The target is 50S ribosomal protein L21 from a Thermoleophilia bacterium.

Target sequence: MYAVIEIAGKQQRVDQGRWFLVDQPEEQELETRVLLVVDGDKVVTGDDALKAKITLSKAGTVRIRGKRSMKFKTKEARSQKRMLGYRRTLVKVTCDKIAL

Starting binder sequence: SEEEEEEDDGGFLKKVAEAVDKILKLAKKNPKAAKKELEKSKEKLVKLAKSREQKDFVKDAFEKVLKIIKKLMKKS

All structures and binding effects described here come from computation, and none is measured.

## Trial 1

E2L/K14Y changes the binder's E2, a loop residue with no lasting target contact, and K14 in helix 1, which lies against target Q11 near the like-charged R33. Might this variant be expected to bind more poorly?

No; binding should be similar, so the starting design remains the baseline. L2 makes no contact and Y14 still meets Q11. Removing the charge near R33 brings no evident gain in this pair.

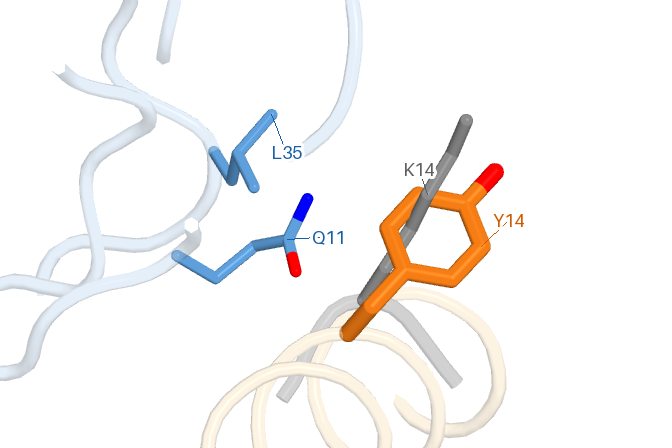
K14Y beside target Q11 and L35, with the old side chain gray, the new one orange and target residues blue. Dashes in these pictures mark polar contacts in a single prediction; the discussion ignores those that don't recur across predictions.

## Trial 2

G11Q/V20L alters helix 1, where G11 grazes target Q11 and V20 only brushes target L36, V43 and T45. Is the predicted binding tighter, looser or the same?

Tighter, and this becomes the baseline. The binder's new Q11 still only grazes the target, but L20 rests against L36, and binder E3 gains a salt bridge to target R88. Leucine's longer reach may fill a hydrophobic gap, though neither mutation is tested alone.

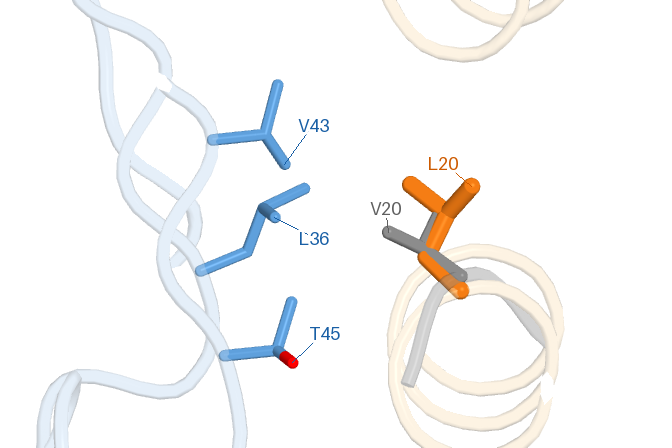
V20L with target L36, V43 and T45.

## Trial 3

Binder loop residue E3 touches target K67 and pairs with R88, while L24 in helix 1 skims target V43 and T45. If E3W/L24P is introduced, does predicted binding go down?

Yes, steeply, and no reliable bound arrangement emerges. Tryptophan cannot form the salt bridge, and proline probably disrupts helix 1.

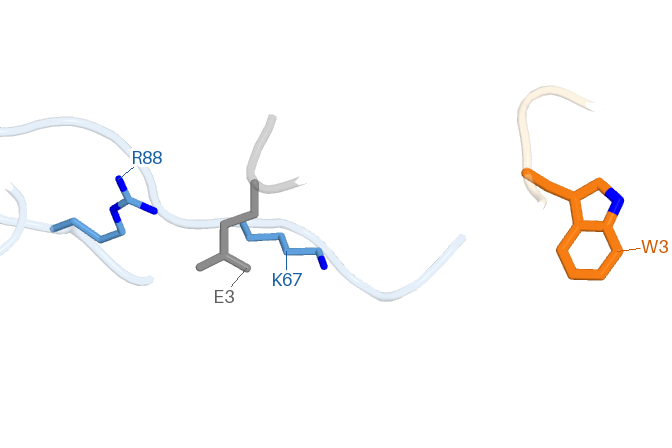
E3W, overlaid on the earlier pose, with target K67 and R88.

## Trial 4

E4N/V46L changes a loop residue and a helix 2 residue, neither in steady contact with the target. How would you characterise the predicted outcome?

Binding improves in the model, and both mutations carry forward. Neither new residue engages the target, and binder E3 even loses its bridge to target R88, so the contacts do not explain the gain.

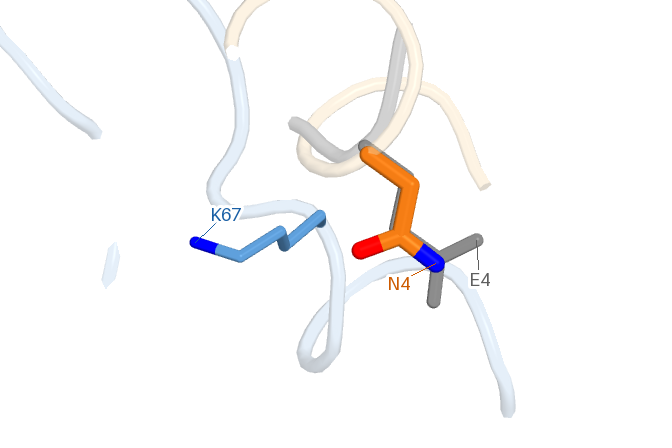
E4N with target K67.

## Trial 5

L13I/L24Y acts on helix 1, where L13 nestles among target V4, Q11, Q12 and R13, and L24 lightly meets target V43 and T45. Should weaker binding be expected?

Yes, much weaker, with no dependable placement on the target. Isoleucine branches close to the backbone and may fit poorly where leucine sits, while tyrosine may be too bulky at 24. Either could be responsible.

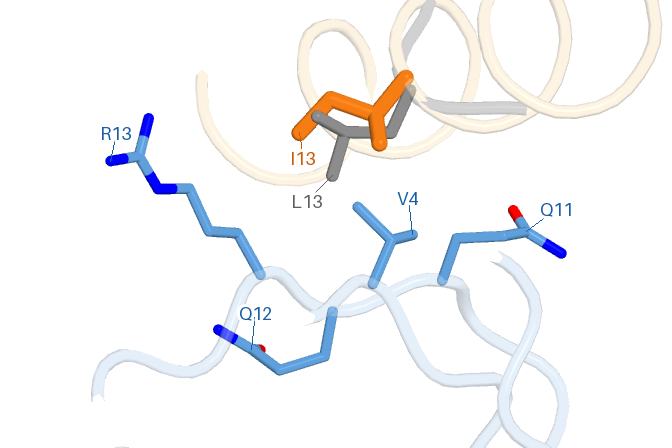
L13I with target V4, Q11, Q12 and R13.

## Trial 6

E18K/L20V changes E18, which has no stable target contact, and L20, which leans on target L36, both in helix 1. What is the predicted verdict: tighter, looser or the same?

Looser, so the baseline stands. K18 stays clear of the target, V20 meets T45 instead of L36, and binder K64 loses contact with target D41. Together with trial 2, this suggests that reaching L36 helps, although the charge reversal at 18 may contribute.

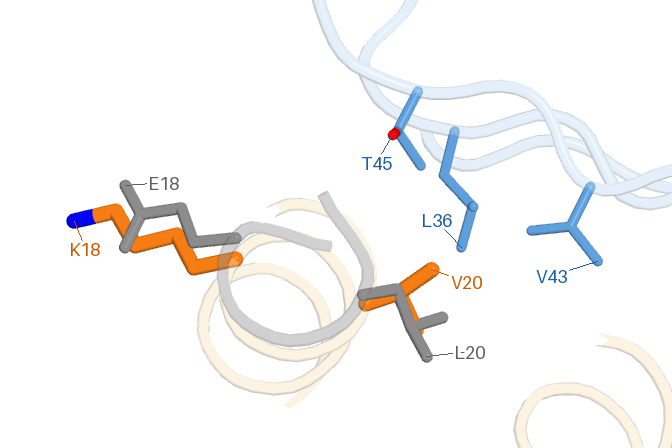
L20V and E18K, shown with target L36, V43 and T45.

## Trial 7

In helix 1, G10 grazes target Q11 and K14 rests on it. In helix 3, K64 lies along target V38, G40 and D41, hydrogen-bonding to the G40 backbone. Does G10V/K14E/K64E lower computed binding?

Yes, it drops sharply, and the binder's position becomes uncertain. Glutamate at 64 cannot donate lysine's hydrogen bond and would put negative charge near D41. That is a plausible cause, though the helix 1 mutations may also matter.

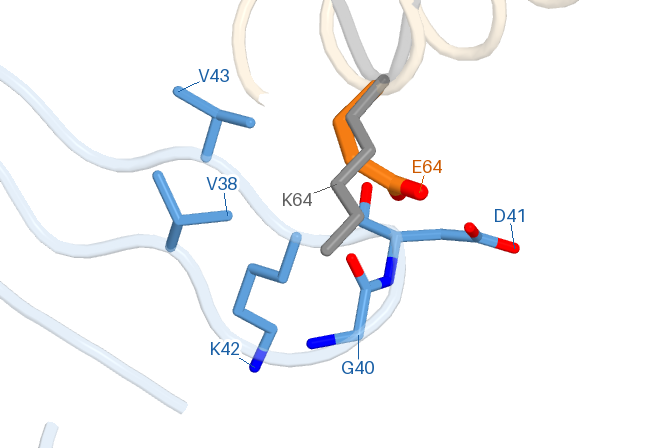
K64E, overlaid on the earlier pose, with target V38, G40, D41, K42 and V43.

## Trial 8

K64L/I68V changes the helix 3 lysine that bonds to target G40, along with I68, which covers target V43. What happens to modelled binding?

It is severely impaired, and no trustworthy complex forms. Leucine offers nonpolar surface but no side-chain hydrogen bond, and the shorter valine may fall short of V43.

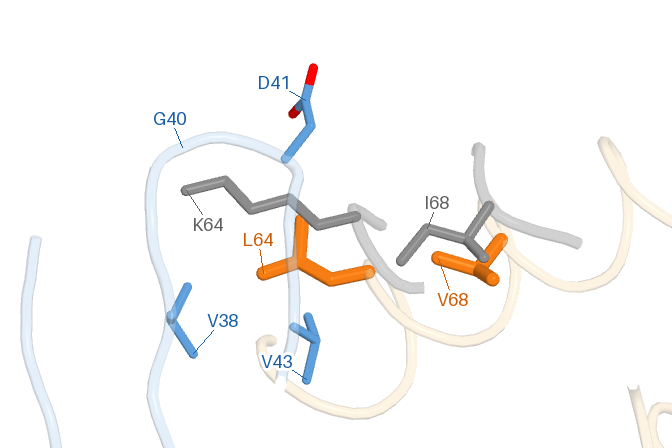
K64L and I68V with target V38, G40, D41 and V43.

## Trial 9

E3P/K14R/F57D replaces E3, now just brushing target K67; K14, against target Q11; and F57 in helix 3, which sits on target Y2, V4 and L36. Might poorer binding be expected?

Yes, far poorer, and the binder shifts. P3 has no steady contact, R14 keeps Q11, and D57 forms a salt bridge with target R13. Binder A17 gains target L35, while binder E6 loses its bridge to target K10. A new charge pair seems a poor substitute for an aromatic ring on a hydrophobic patch.

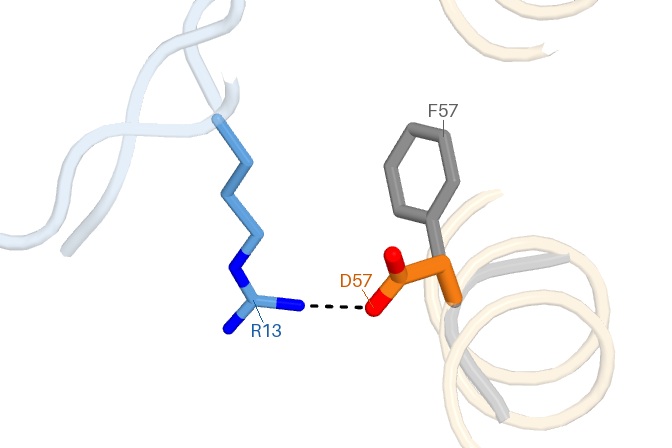
F57D and target R13, with the old binder overlaid on the new pose.

## Trial 10

E6D/A17L alters helix 1, where E6 forms a salt bridge with target K10 and A17 barely reaches target L35, L36 and T45. Will modelled binding be tighter, looser or the same?

Looser. The shorter D6 only brushes K10. L17 meets target V4, L35 and L36, but binder L13 loses target V4 and R13, and binder D21 loses its hydrogen bond to target T45. Leucine's bulk may gain contacts at its neighbours' expense.

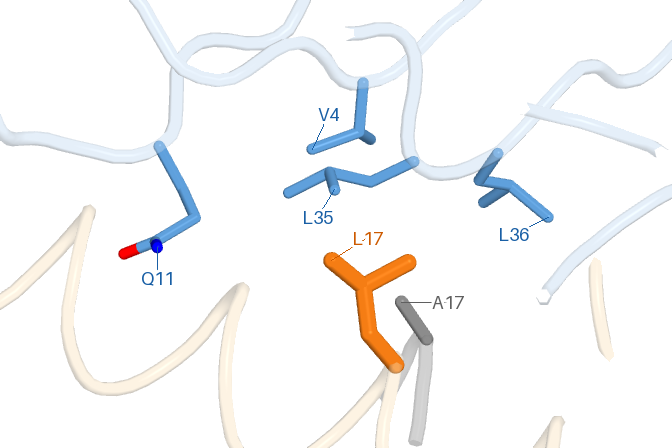
A17L with target V4, Q11, L35 and L36.

## Trial 11

E6D/L13F/L20F changes the helix 1 residues that meet target K10, the V4 and Q11–R13 cluster, and L36, respectively. Does predicted binding go down?

Yes, by a wide margin. D6 loses K10 altogether, F13 keeps V4, Q12 and R13 but loses Q11, and F20 stays on L36. Binder L24 gains target T45. The rings may fit less well than leucines, but the missing salt bridge confounds that reading.

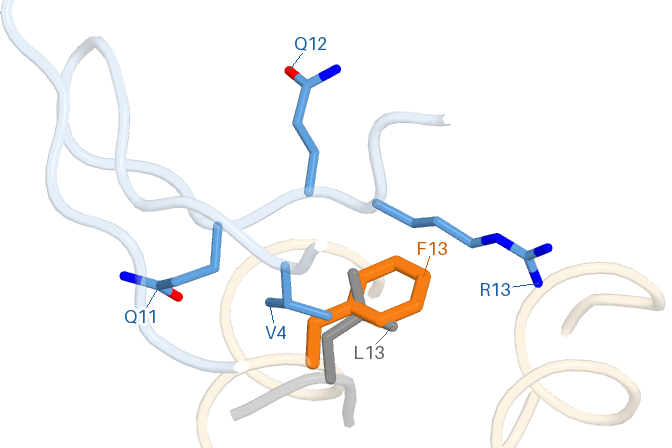
L13F with target V4, Q11, Q12 and R13.

## Trial 12

A17T/K64W changes the alanine lightly touching target L35, L36 and T45, and the lysine along target V38, G40 and D41. How would you describe the expected binding?

Greatly impaired, with no convincing docked structure. Tryptophan is unlikely to reproduce lysine's slender reach to the G40 backbone, and threonine adds a hydroxyl near nonpolar residues. Each K64 replacement so far loses the pose, though always alongside other mutations.

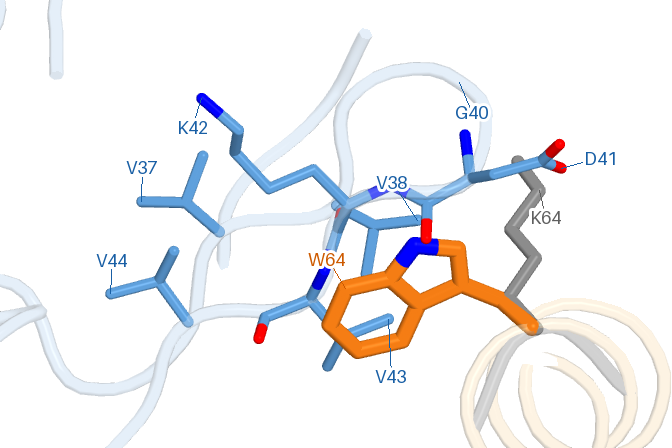
K64W, overlaid on the earlier pose, with target V37, V38 and G40 through V44.

## Trial 13

K14L/K22R/K74A changes K14, against target Q11, and lysines in helices 1 and 3 that make no lasting target contact. Should this variant be expected to bind more poorly?

No; it should bind better, and it becomes the baseline. L14 keeps Q11, while R22 and A74 stay off the target. Leucine may suit this spot, but tyrosine also removed the charge without benefit in trial 1, and the contacts leave the gain unexplained.

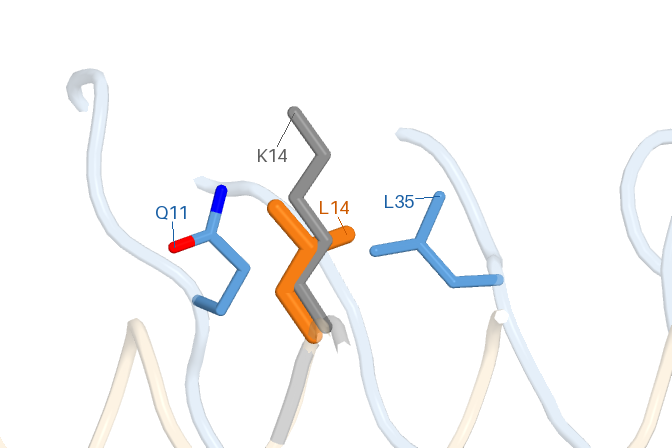
K14L with target Q11 and L35.

## Trial 14

E7L/D8N/A61V changes two helix 1 residues without steady contacts, plus A61 in helix 3, which skims target Y2 and V43. Is the prediction tighter, looser or the same?

About the same, so the baseline stays. L7 and N8 make no contact, and V61 settles against V43. However, binder E6 loses its bridge to target K10 and binder F57 loses target V4, perhaps offsetting that gain.

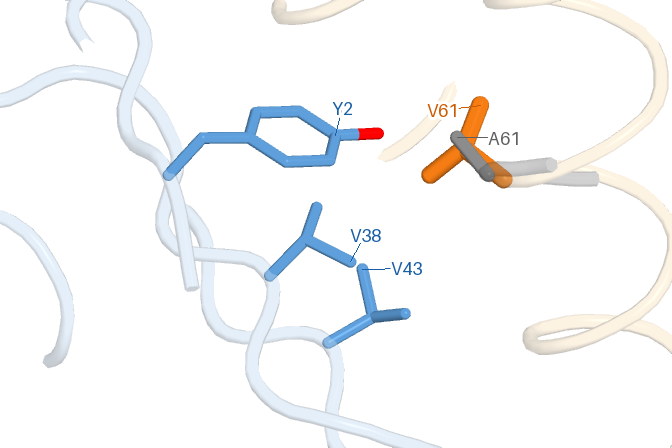
A61V with target Y2, V38 and V43.

## Trial 15

Neither D8 in helix 1 nor K47 in helix 2 consistently touches the target. If D8N/K47N is introduced, does computed binding fall?

No, it holds roughly steady, and the baseline is kept. Both asparagines stay off the target, which probably explains the tolerance. Binder E3 gains a salt bridge to target K67 without evident benefit.

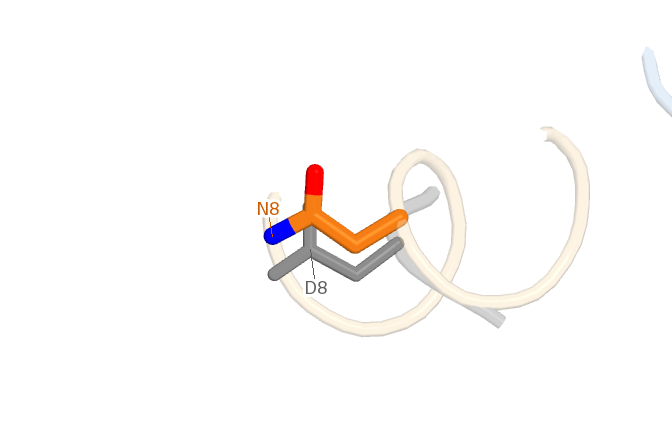
D8N, with no target residue close enough to be drawn.

## Trial 16

A17V/R52D/A61V changes A17, skimming target L35, L36 and T45; R52 in helix 3, without steady contact; and A61, skimming target Y2 and V43. What binding outcome is predicted?

Essentially unchanged binding, so the baseline remains. V17 meets target V4, L35 and L36, V61 meets V43, and D52 touches nothing consistently. Valine seems to fit both sites, but the added contacts bring no net gain here.

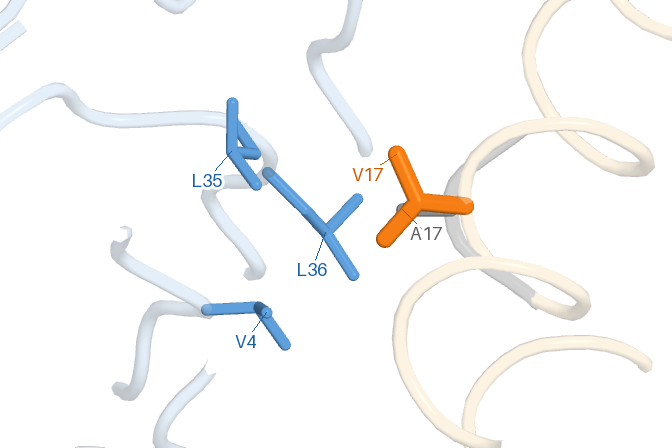
A17V with target V4, L35 and L36.

## The final design

The best design comes from trial 13 and carries E4N/G11Q/K14L/V20L/K22R/V46L/K74A. It is predicted to bind far better than the start, with a confidently modelled interface.

Final sequence: SEENEEEDDGQFLLKVAEALDRILKLAKKNPKAAKKELEKSKEKLLKLAKSREQKDFVKDAFEKVLKIIKKLMAKS

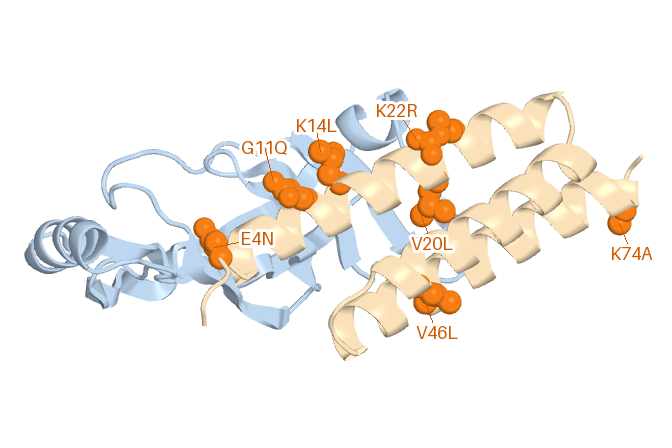
The final complex, with the target pale blue, the binder pale orange and side chains that differ from the start as orange spheres.

The predictions favor a binder that covers the target's strands with nonpolar side chains from helices 1 and 3. That means leucines at 13, against target V4 and Q11–R13, at 14, against Q11, and at 20, against L36. Binder F57 covers target Y2, V4 and L36, while binder L24, V65 and I68 gather around target V43.

Polar contacts complete the modelled interface: binder E6 to target K10, D21 to T45, D60 to Y2, K64 to the G40 backbone, and K67 to D41. The predictions favor keeping glutamate's length at 6, lysine at 64, and alanine or valine at 17 and 61. They argue against proline or tyrosine at 24, isoleucine or phenylalanine at 13, aspartate at 57, and leucine at 17. Because mutations always came in groups, each single-position preference remains an inference.